# Variants of a minibinder against FlhD

The target was the flagellar transcriptional regulator FlhD from Betaproteobacteria.

Target sequence: MQANELTMEIKELNLTYLMLAQQMVRADKDMAIFRLGISKDIAEILGVLTPGQILKLSNSNMMLCRIRFDDSLVLGMLANYGKEKTMVQSHAAILLAGQPVEEIS

Starting binder sequence: SLLEALKAYVRETLDYFVDDPDIVQLIYDMFFNGNIEDEATVHKIADLLGEYIGKEDGEIFVRAWKRLYHMAQ

The predicted pose of the binder on its target:
């Protein structure tokens, strides 16, 4: 994918996300907070943005939303589902418990 | 309904950017009463809206609206 095509895709996804998020907040703010994983303060701001403000925010070459669970151990467990699952889970459990861990090679 | 909510939302957006009510109604009708699955329709809407907010932005709005339309089906 060309760099300019990627930028257009990111802008479209950002705009779609913001429009959907605003509609969700306006329909049911508490459900929107839960499903979007956003704070109450952010939800209230999203609900009152004008179309011009939404357009300006969407015009970025960076995704506005982030992966909700951005822990590499958690994502690594998902990527290795059905494989060395036991070893990955043991490492994650040791790390979450605050114990020193050996690096997995 | 989800579709009626989308119709109101699109109208709100068009009214914000487009100062000619005939153009607002034309875009609205082309989107909801025309064949939005036809790429020619998408391009016509994007060009009309693009006269007010720029060609690139017009296109991303129409494509975002189309995605929301599919979600409302």
């Amino acid at each position: 994918m060309q760099a300019n095509e990627l930028t257009m895709e990111i802008k479209e996804l950002n705009l779609t996300y913001l429009m959907l998020a605003q509609q969700m907040v306006r329909a049911d703010k508490d459900m929107a907070i839960f499903r979007l994983g956003i704070s109450k303060d952010i939800a209230e701001i999203l609900g009152v943005l004008t179309p011009g403000q939404i357009l300006k925010l969407s015009n970025s070459n960076m995704m506005l939303c982030r992966i909700r669970f951005d822990d590499s151990l958690v994502l690594g467990m998902l990527a290795n589902y059905g494989k060395e699952k036991t070893m990955v889970q043991s490492h994650a459990a040791i790390l979450l418990a605050g114990q020193p861990v050996e690096e997995i090679s | 309904s989800l579709l009626e909510a989308l119709k109101a939302y699109v109208r709100e957006t068009l009214d914000y950017f487009v100062d000619d009510p005939d153009i607002v109604q034309l875009i609205y009708d082309m989107f909801f009463n025309g064949n939005i699955e036809d790429e020619a329709t998408v391009h016509k809407i994007a060009d009309l809206l693009g006269e007010y907010i720029g060609k690139e932005d017009g296109e991303i709005f129409v494509r975002a609206w189309k995605r929301l339309y599919h979600m409302a089906q």

All structures and binding effects described here were computed, and none was measured experimentally.

## Candidate 1

Three mutations were made in the starting binder: Tyr16 to Phe and Phe17 to Tyr in helix 1, and Asp57 to Ser in helix 4. On the target, Tyr16 had covered Thr50, Pro51 and Gly52, Phe17 had met Pro51, Gly52 and Leu55, and Asp57 had touched Leu55. The combination was predicted to weaken binding greatly. No reliable complex emerged, leaving the individual effects unresolved.

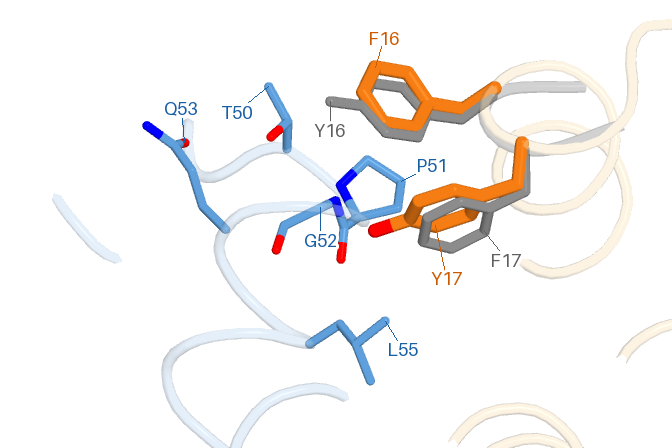
Tyr16 to Phe and Phe17 to Tyr, overlaid on the earlier pose, with old side chains gray, new ones orange, and target Thr50, Pro51, Gly52 and Leu55 blue. In every panel, a dashed line is a polar contact in that particular model; the text goes by what most predictions agree on, which may be fewer bonds.

## Candidate 2

This candidate changed binder Leu6 to Gln, Tyr16 to Ile and Ile60 to Ser. Leu6 had grazed target Gln23, Tyr16 had covered the patch around target Pro51, and Ile60 had contacted target Met8 and Leu15. Binding was predicted to weaken sharply, and the binder's placement became uncertain. Lost nonpolar surface was a plausible cause.

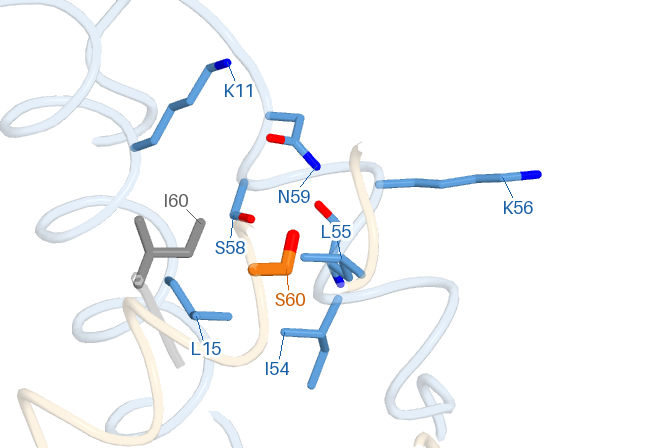
Ile60 to Ser, overlaid on the earlier pose near target Lys11, Leu15 and Leu55.

## Candidate 3

The only mutation was Phe17 to Ile, replacing the ring that lay against target Pro51, Gly52 and Leu55. It was predicted to weaken binding severely, with no dependable bound arrangement. Glycine leaves the backbone exposed, and a flat ring probably covered that surface better than a branched chain could.

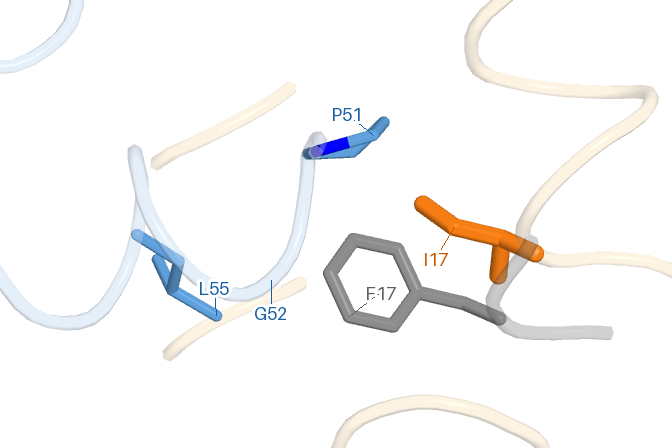
Phe17 to Ile beside target Pro51, Gly52 and Leu55.

## Candidate 4

Binder Phe17 to Trp, at the same patch, accompanied Arg63 to Thr and Trp65 to Phe in helix 4. Arg63 had touched target Glu12, and Trp65 target Met19. Much weaker binding was predicted, and the binder could not be placed reliably. The larger ring at position 17 may have fitted poorly, although its effect was not isolated.

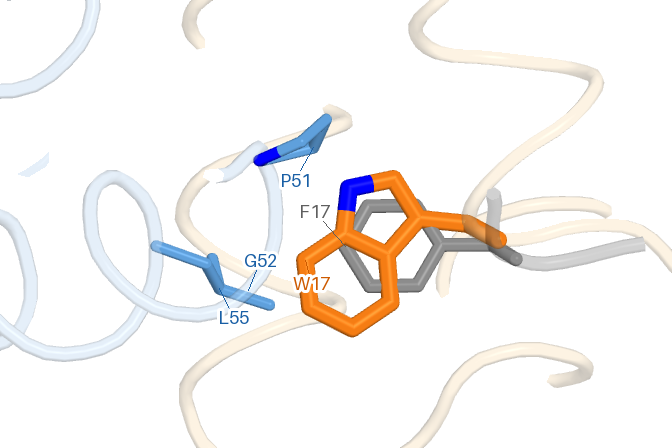
Phe17 to Trp, overlaid on the earlier pose at target Pro51, Gly52 and Leu55.

## Candidate 5

Binder helix 1 received Leu6 to Thr, Tyr9 to Val and Phe17 to Gly. Tyr9 had rested against target Met19 and Gln23 and hydrogen-bonded to Gln22, while Leu6 and Phe17 had faced target Gln23 and the Pro51 patch, respectively. These mutations were predicted to weaken binding greatly. No clear pose remained, perhaps because two aromatic contacts were removed at once.

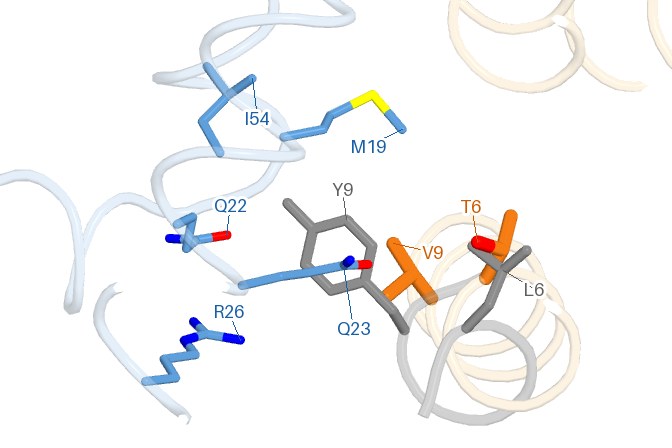
Tyr9 to Val and Leu6 to Thr, overlaid on the earlier pose near target Met19, Gln22 and Gln23.

## Candidate 6

Phe17 to Tyr, made alone, added a hydroxyl to the ring contacting target Pro51, Gly52 and Leu55. The prediction was for far weaker binding, without a trustworthy pose. This largely nonpolar site may have offered the hydroxyl neither room nor a hydrogen-bond partner.

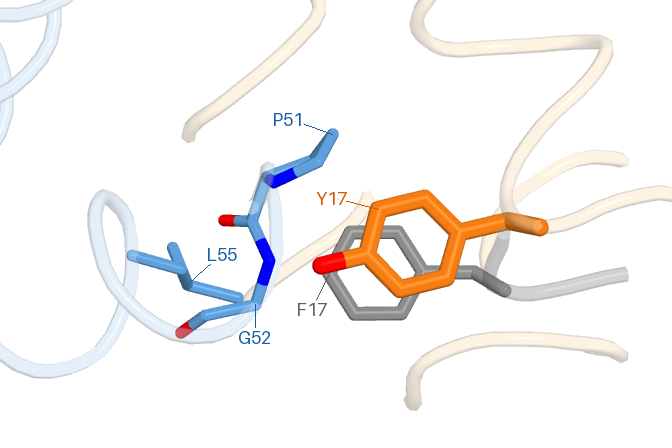
Phe17 to Tyr beside target Pro51, Gly52 and Leu55.

## Candidate 7

Phe61 to Val shortened a helix 4 side chain that had reached target Leu15, Met19 and Leu55. The mutation was predicted to strengthen binding greatly, and this candidate replaced the starting design as the running best.

Val61 touched only target Leu15. Binder Tyr9 gained packing against target Gln22, while binder Thr13 lost contact with target Pro51. The bulky ring may have crowded the interface, so that a smaller residue let the helices settle better despite touching less.

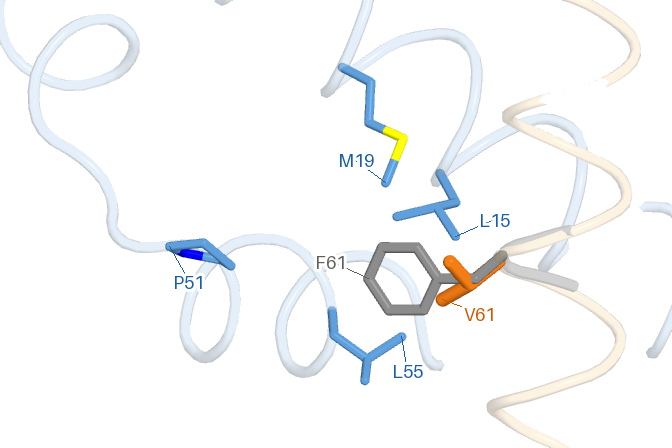
Phe61 to Val among target Leu15, Met19, Pro51 and Leu55.

## Candidate 8

Tyr16 to Phe and Asp57 to Gly were added to the Val61 binder. The original residues had contacted target Thr50 through Gly52 and target Leu55, respectively. The pair was predicted to weaken binding sharply.

Phe16 kept the same partners, Gly57 made no lasting contact, and binder Ile53 now met target Leu55. The missing hydroxyl, the lost aspartate contact or glycine's tendency to loosen helices could each have contributed.

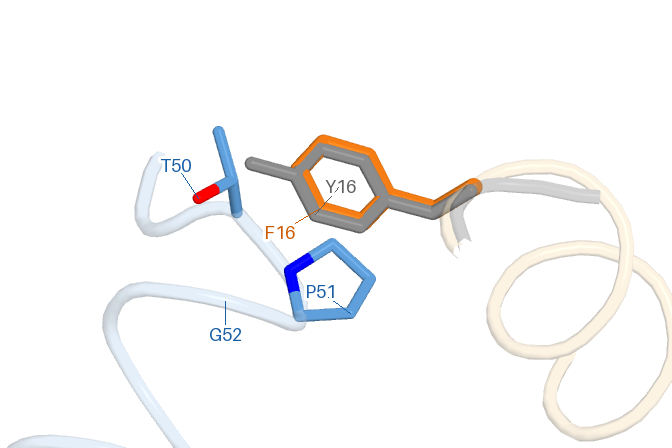
Tyr16 to Phe against target Thr50, Pro51 and Gly52.

## Candidate 9

Leu2 to Ala trimmed a residue near the start of binder helix 1 that had no persistent target contact. Predicted binding was essentially unchanged, and the running best was retained. Ala2 also stayed clear of the target, which probably explained the indifference.

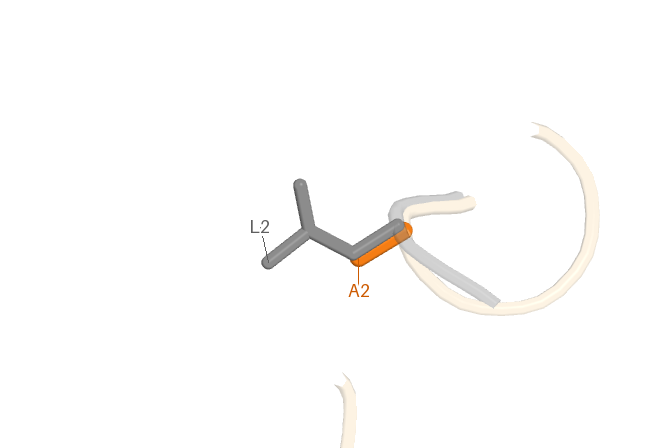
Leu2 to Ala, with no target residue close enough to draw.

## Candidate 10

Binder helix 4 received Glu59 to Gln, Trp65 to Phe and Arg67 to Lys. Glu59 had lacked a regular target partner, Trp65 had touched target Met19, and Arg67 had contacted target Thr16 and formed a salt bridge with target Glu12. Together they were predicted to strengthen binding, and all three were carried forward.

Gln59 remained out of contact, Phe65 kept target Met19, and Lys67 kept target Thr16 but showed no salt bridge in this model. These contacts did not explain the gain.

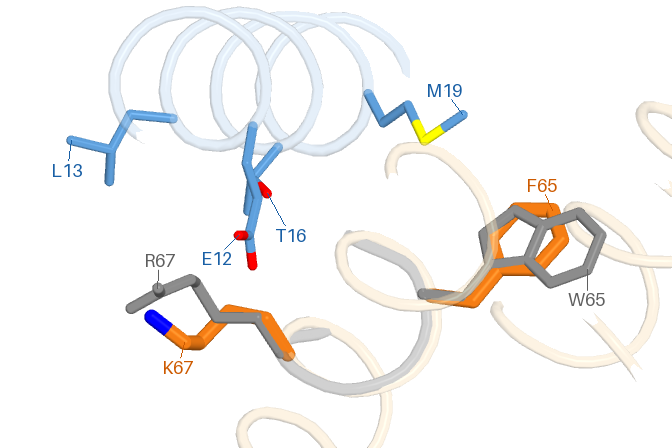
Arg67 to Lys and Trp65 to Phe near target Glu12, Thr16 and Met19.

## Candidate 11

Binder Glu12 to Asp shortened the salt-bridge partner of target Arg26, while Phe17 to Ile altered the contact with target Pro51, Gly52 and Leu55. Binding was predicted to weaken greatly against the new running best, and no pose was credible. Ile17 had been damaging alone and could have sufficed here, so the effect of Asp12 remained unknown.

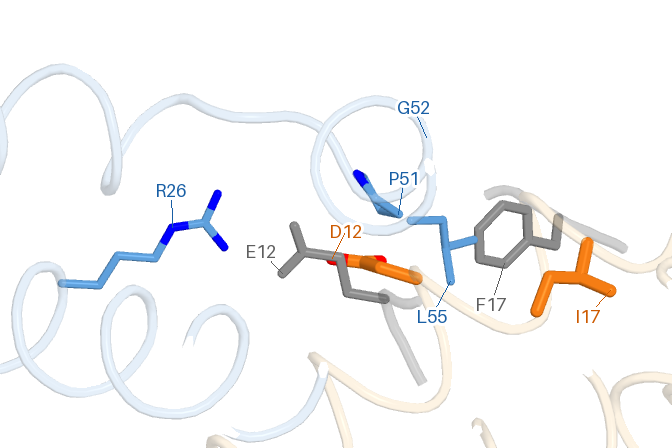
Phe17 to Ile and Glu12 to Asp near target Arg26, Pro51, Gly52 and Leu55.

## Candidate 12

This candidate combined binder Phe17 to Met, Asp57 to Ala and Ala64 to Leu. Phe17 and Asp57 had shared target Leu55, and Ala64 had sat against target Leu15 and Thr16. The set was predicted to weaken binding severely, leaving the complex ill defined. Losing the ring at position 17 and crowding position 64 were both plausible causes.

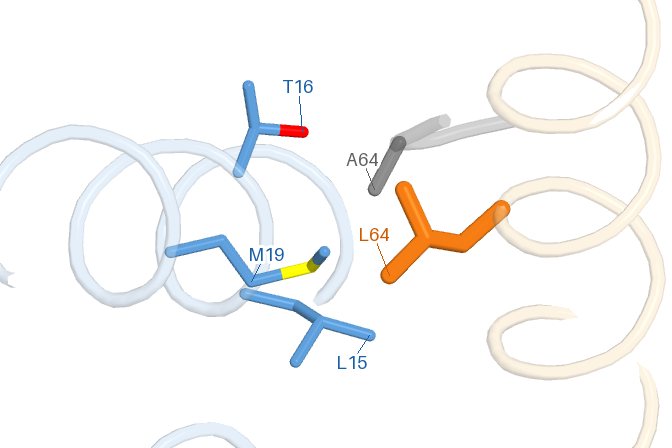
Ala64 to Leu beside target Leu15, Thr16 and Met19.

## Candidate 13

Asp57 to Leu, Arg63 to Gly and Ala64 to Leu all fell in binder helix 4. On the target, Asp57 had touched Leu55, Arg63 by now formed a salt bridge with Glu12, and Ala64 had met Leu15 and Thr16. Far weaker binding was predicted, with no reliable placement. Gly63 removed a charge and may have destabilized the helix, while either leucine may have fitted poorly.

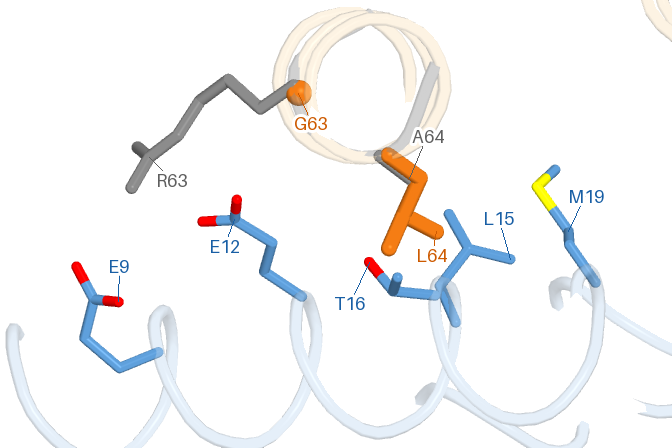
Ala64 to Leu and Arg63 to Gly, overlaid on the earlier pose near target Glu9, Glu12, Leu15 and Thr16.

## Candidate 14

Binder Phe17 to Tyr, facing the target's Pro51 patch, was paired with Arg63 to Asp, at the salt bridge with target Glu12. The mutations were predicted to weaken binding sharply, and the pose was unresolved. Tyr17 alone had already had that effect, and repulsion between Asp63 and the target glutamate may have added to it.

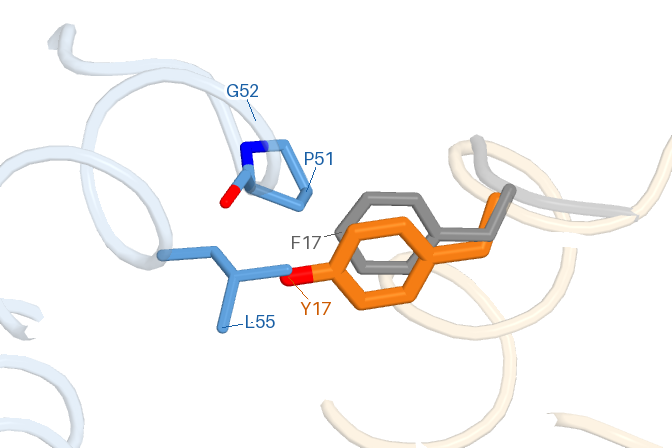
Phe17 to Tyr, overlaid on the earlier pose at target Pro51, Gly52 and Leu55.

## Candidate 15

Binder helix 1 received Leu2 to Ala and Tyr9 to Gln. Leu2 had lain outside the interface, whereas Tyr9 had touched target Met19, Gln22 and Gln23 and hydrogen-bonded to Gln22. The pair was predicted to strengthen binding, and both entered the running best.

Gln9 hydrogen-bonded to target Gln22, Gln23 and the Met19 backbone while still resting against Met19 and Gln23. Binder Ala2 brushed target Gln23, Ala5 settled against the same residue, and binder Glu12 reached target Pro51. Because Ala2 alone had been neutral earlier, the gain probably came from glutamine's amide, which can both donate and accept hydrogen bonds.

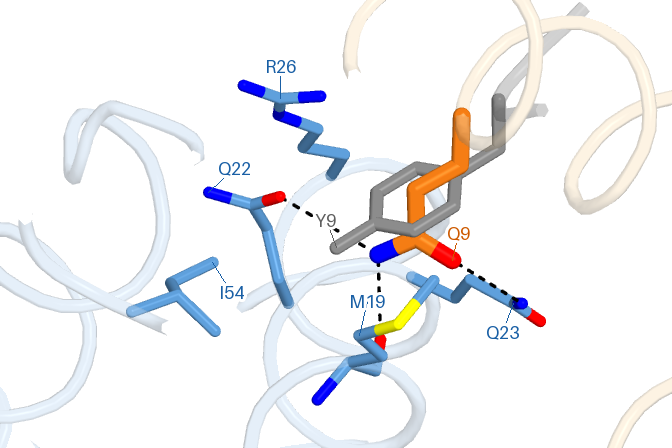
Tyr9 to Gln among target Met19, Gln22 and Gln23.

## Candidate 16

The binder mutations were Gln9 to Val and Lys67 to Arg. Gln9 had hydrogen-bonded to target Met19, Gln22 and Gln23, and Lys67 had touched target Thr16 and now formed a salt bridge with target Glu12. This candidate was predicted to weaken binding greatly and was set aside.

Val9 touched only target Gln23. Binder Ala5 lost that same partner, and binder Asp57 lost a hydrogen bond to target Asn59. Arg67 formed salt bridges with target Glu9 and Glu12 and touched Leu13 and Thr16, suggesting that the cost lay at position 9, though neither mutation was tested alone.

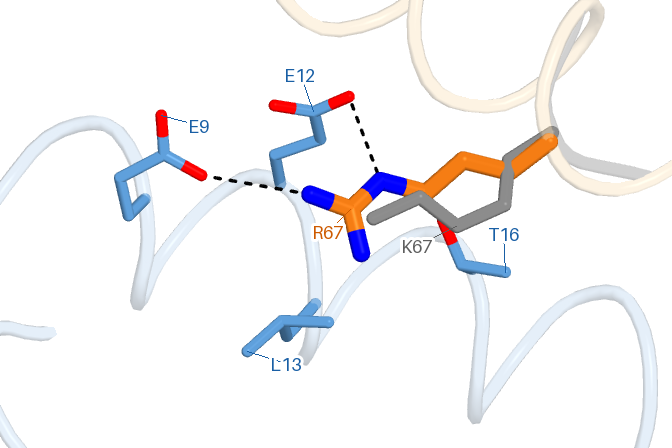
Lys67 to Arg near target Glu9, Glu12, Leu13 and Thr16.

## What the predictions favored

Candidate 15 was the best overall and was predicted to bind far more strongly than the starting design. It carried Leu2 to Ala, Tyr9 to Gln, Glu59 to Gln, Phe61 to Val, Trp65 to Phe and Arg67 to Lys.

Final binder sequence: SALEALKAQVRETLDYFVDDPDIVQLIYDMFFNGNIEDEATVHKIADLLGEYIGKEDGQIVVRAFKKLYHMAQ

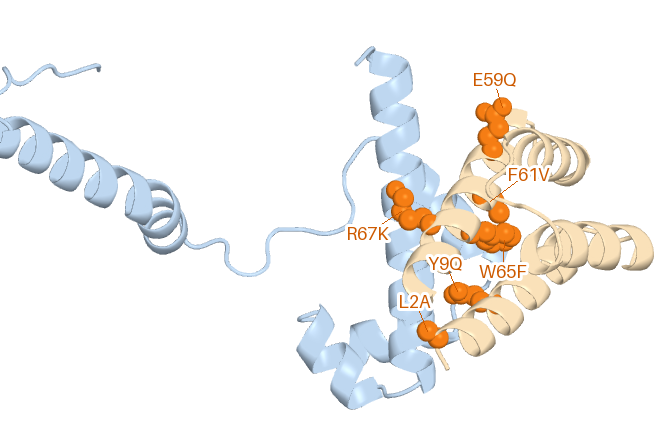
The final complex, with the target pale blue, the binder pale orange and side chains that differ from the start as orange spheres.

In binder helix 1, the predictions favored phenylalanine at position 17 against target Pro51, Gly52 and Leu55, and a hydrogen-bonding amide at position 9 facing target Gln22 and Gln23. Binder Tyr16 completed the cover over target Pro51, and binder Glu12 paired with target Arg26.

In helix 4, they favored a compact nonpolar residue at position 61 against target Leu15. Binder Ile60, Ala64, Phe65, Leu68 and Met71 lined the target helix from Met8 to Leu20. Complementary charges bordered this strip, with binder Glu56 opposite target Lys11, and binder Arg63 and Lys67 facing the acidic patch of target Glu9 and Glu12.

The clearest things to avoid were isoleucine or tyrosine at binder position 17 and phenylalanine at 61. Other replacements of Phe17, valine at 9, leucine at 64 and changes to Tyr16, Asp57, Ile60 or Arg63 also appeared in candidates predicted to bind far more weakly, but only alongside other mutations, so their individual costs remained uncertain.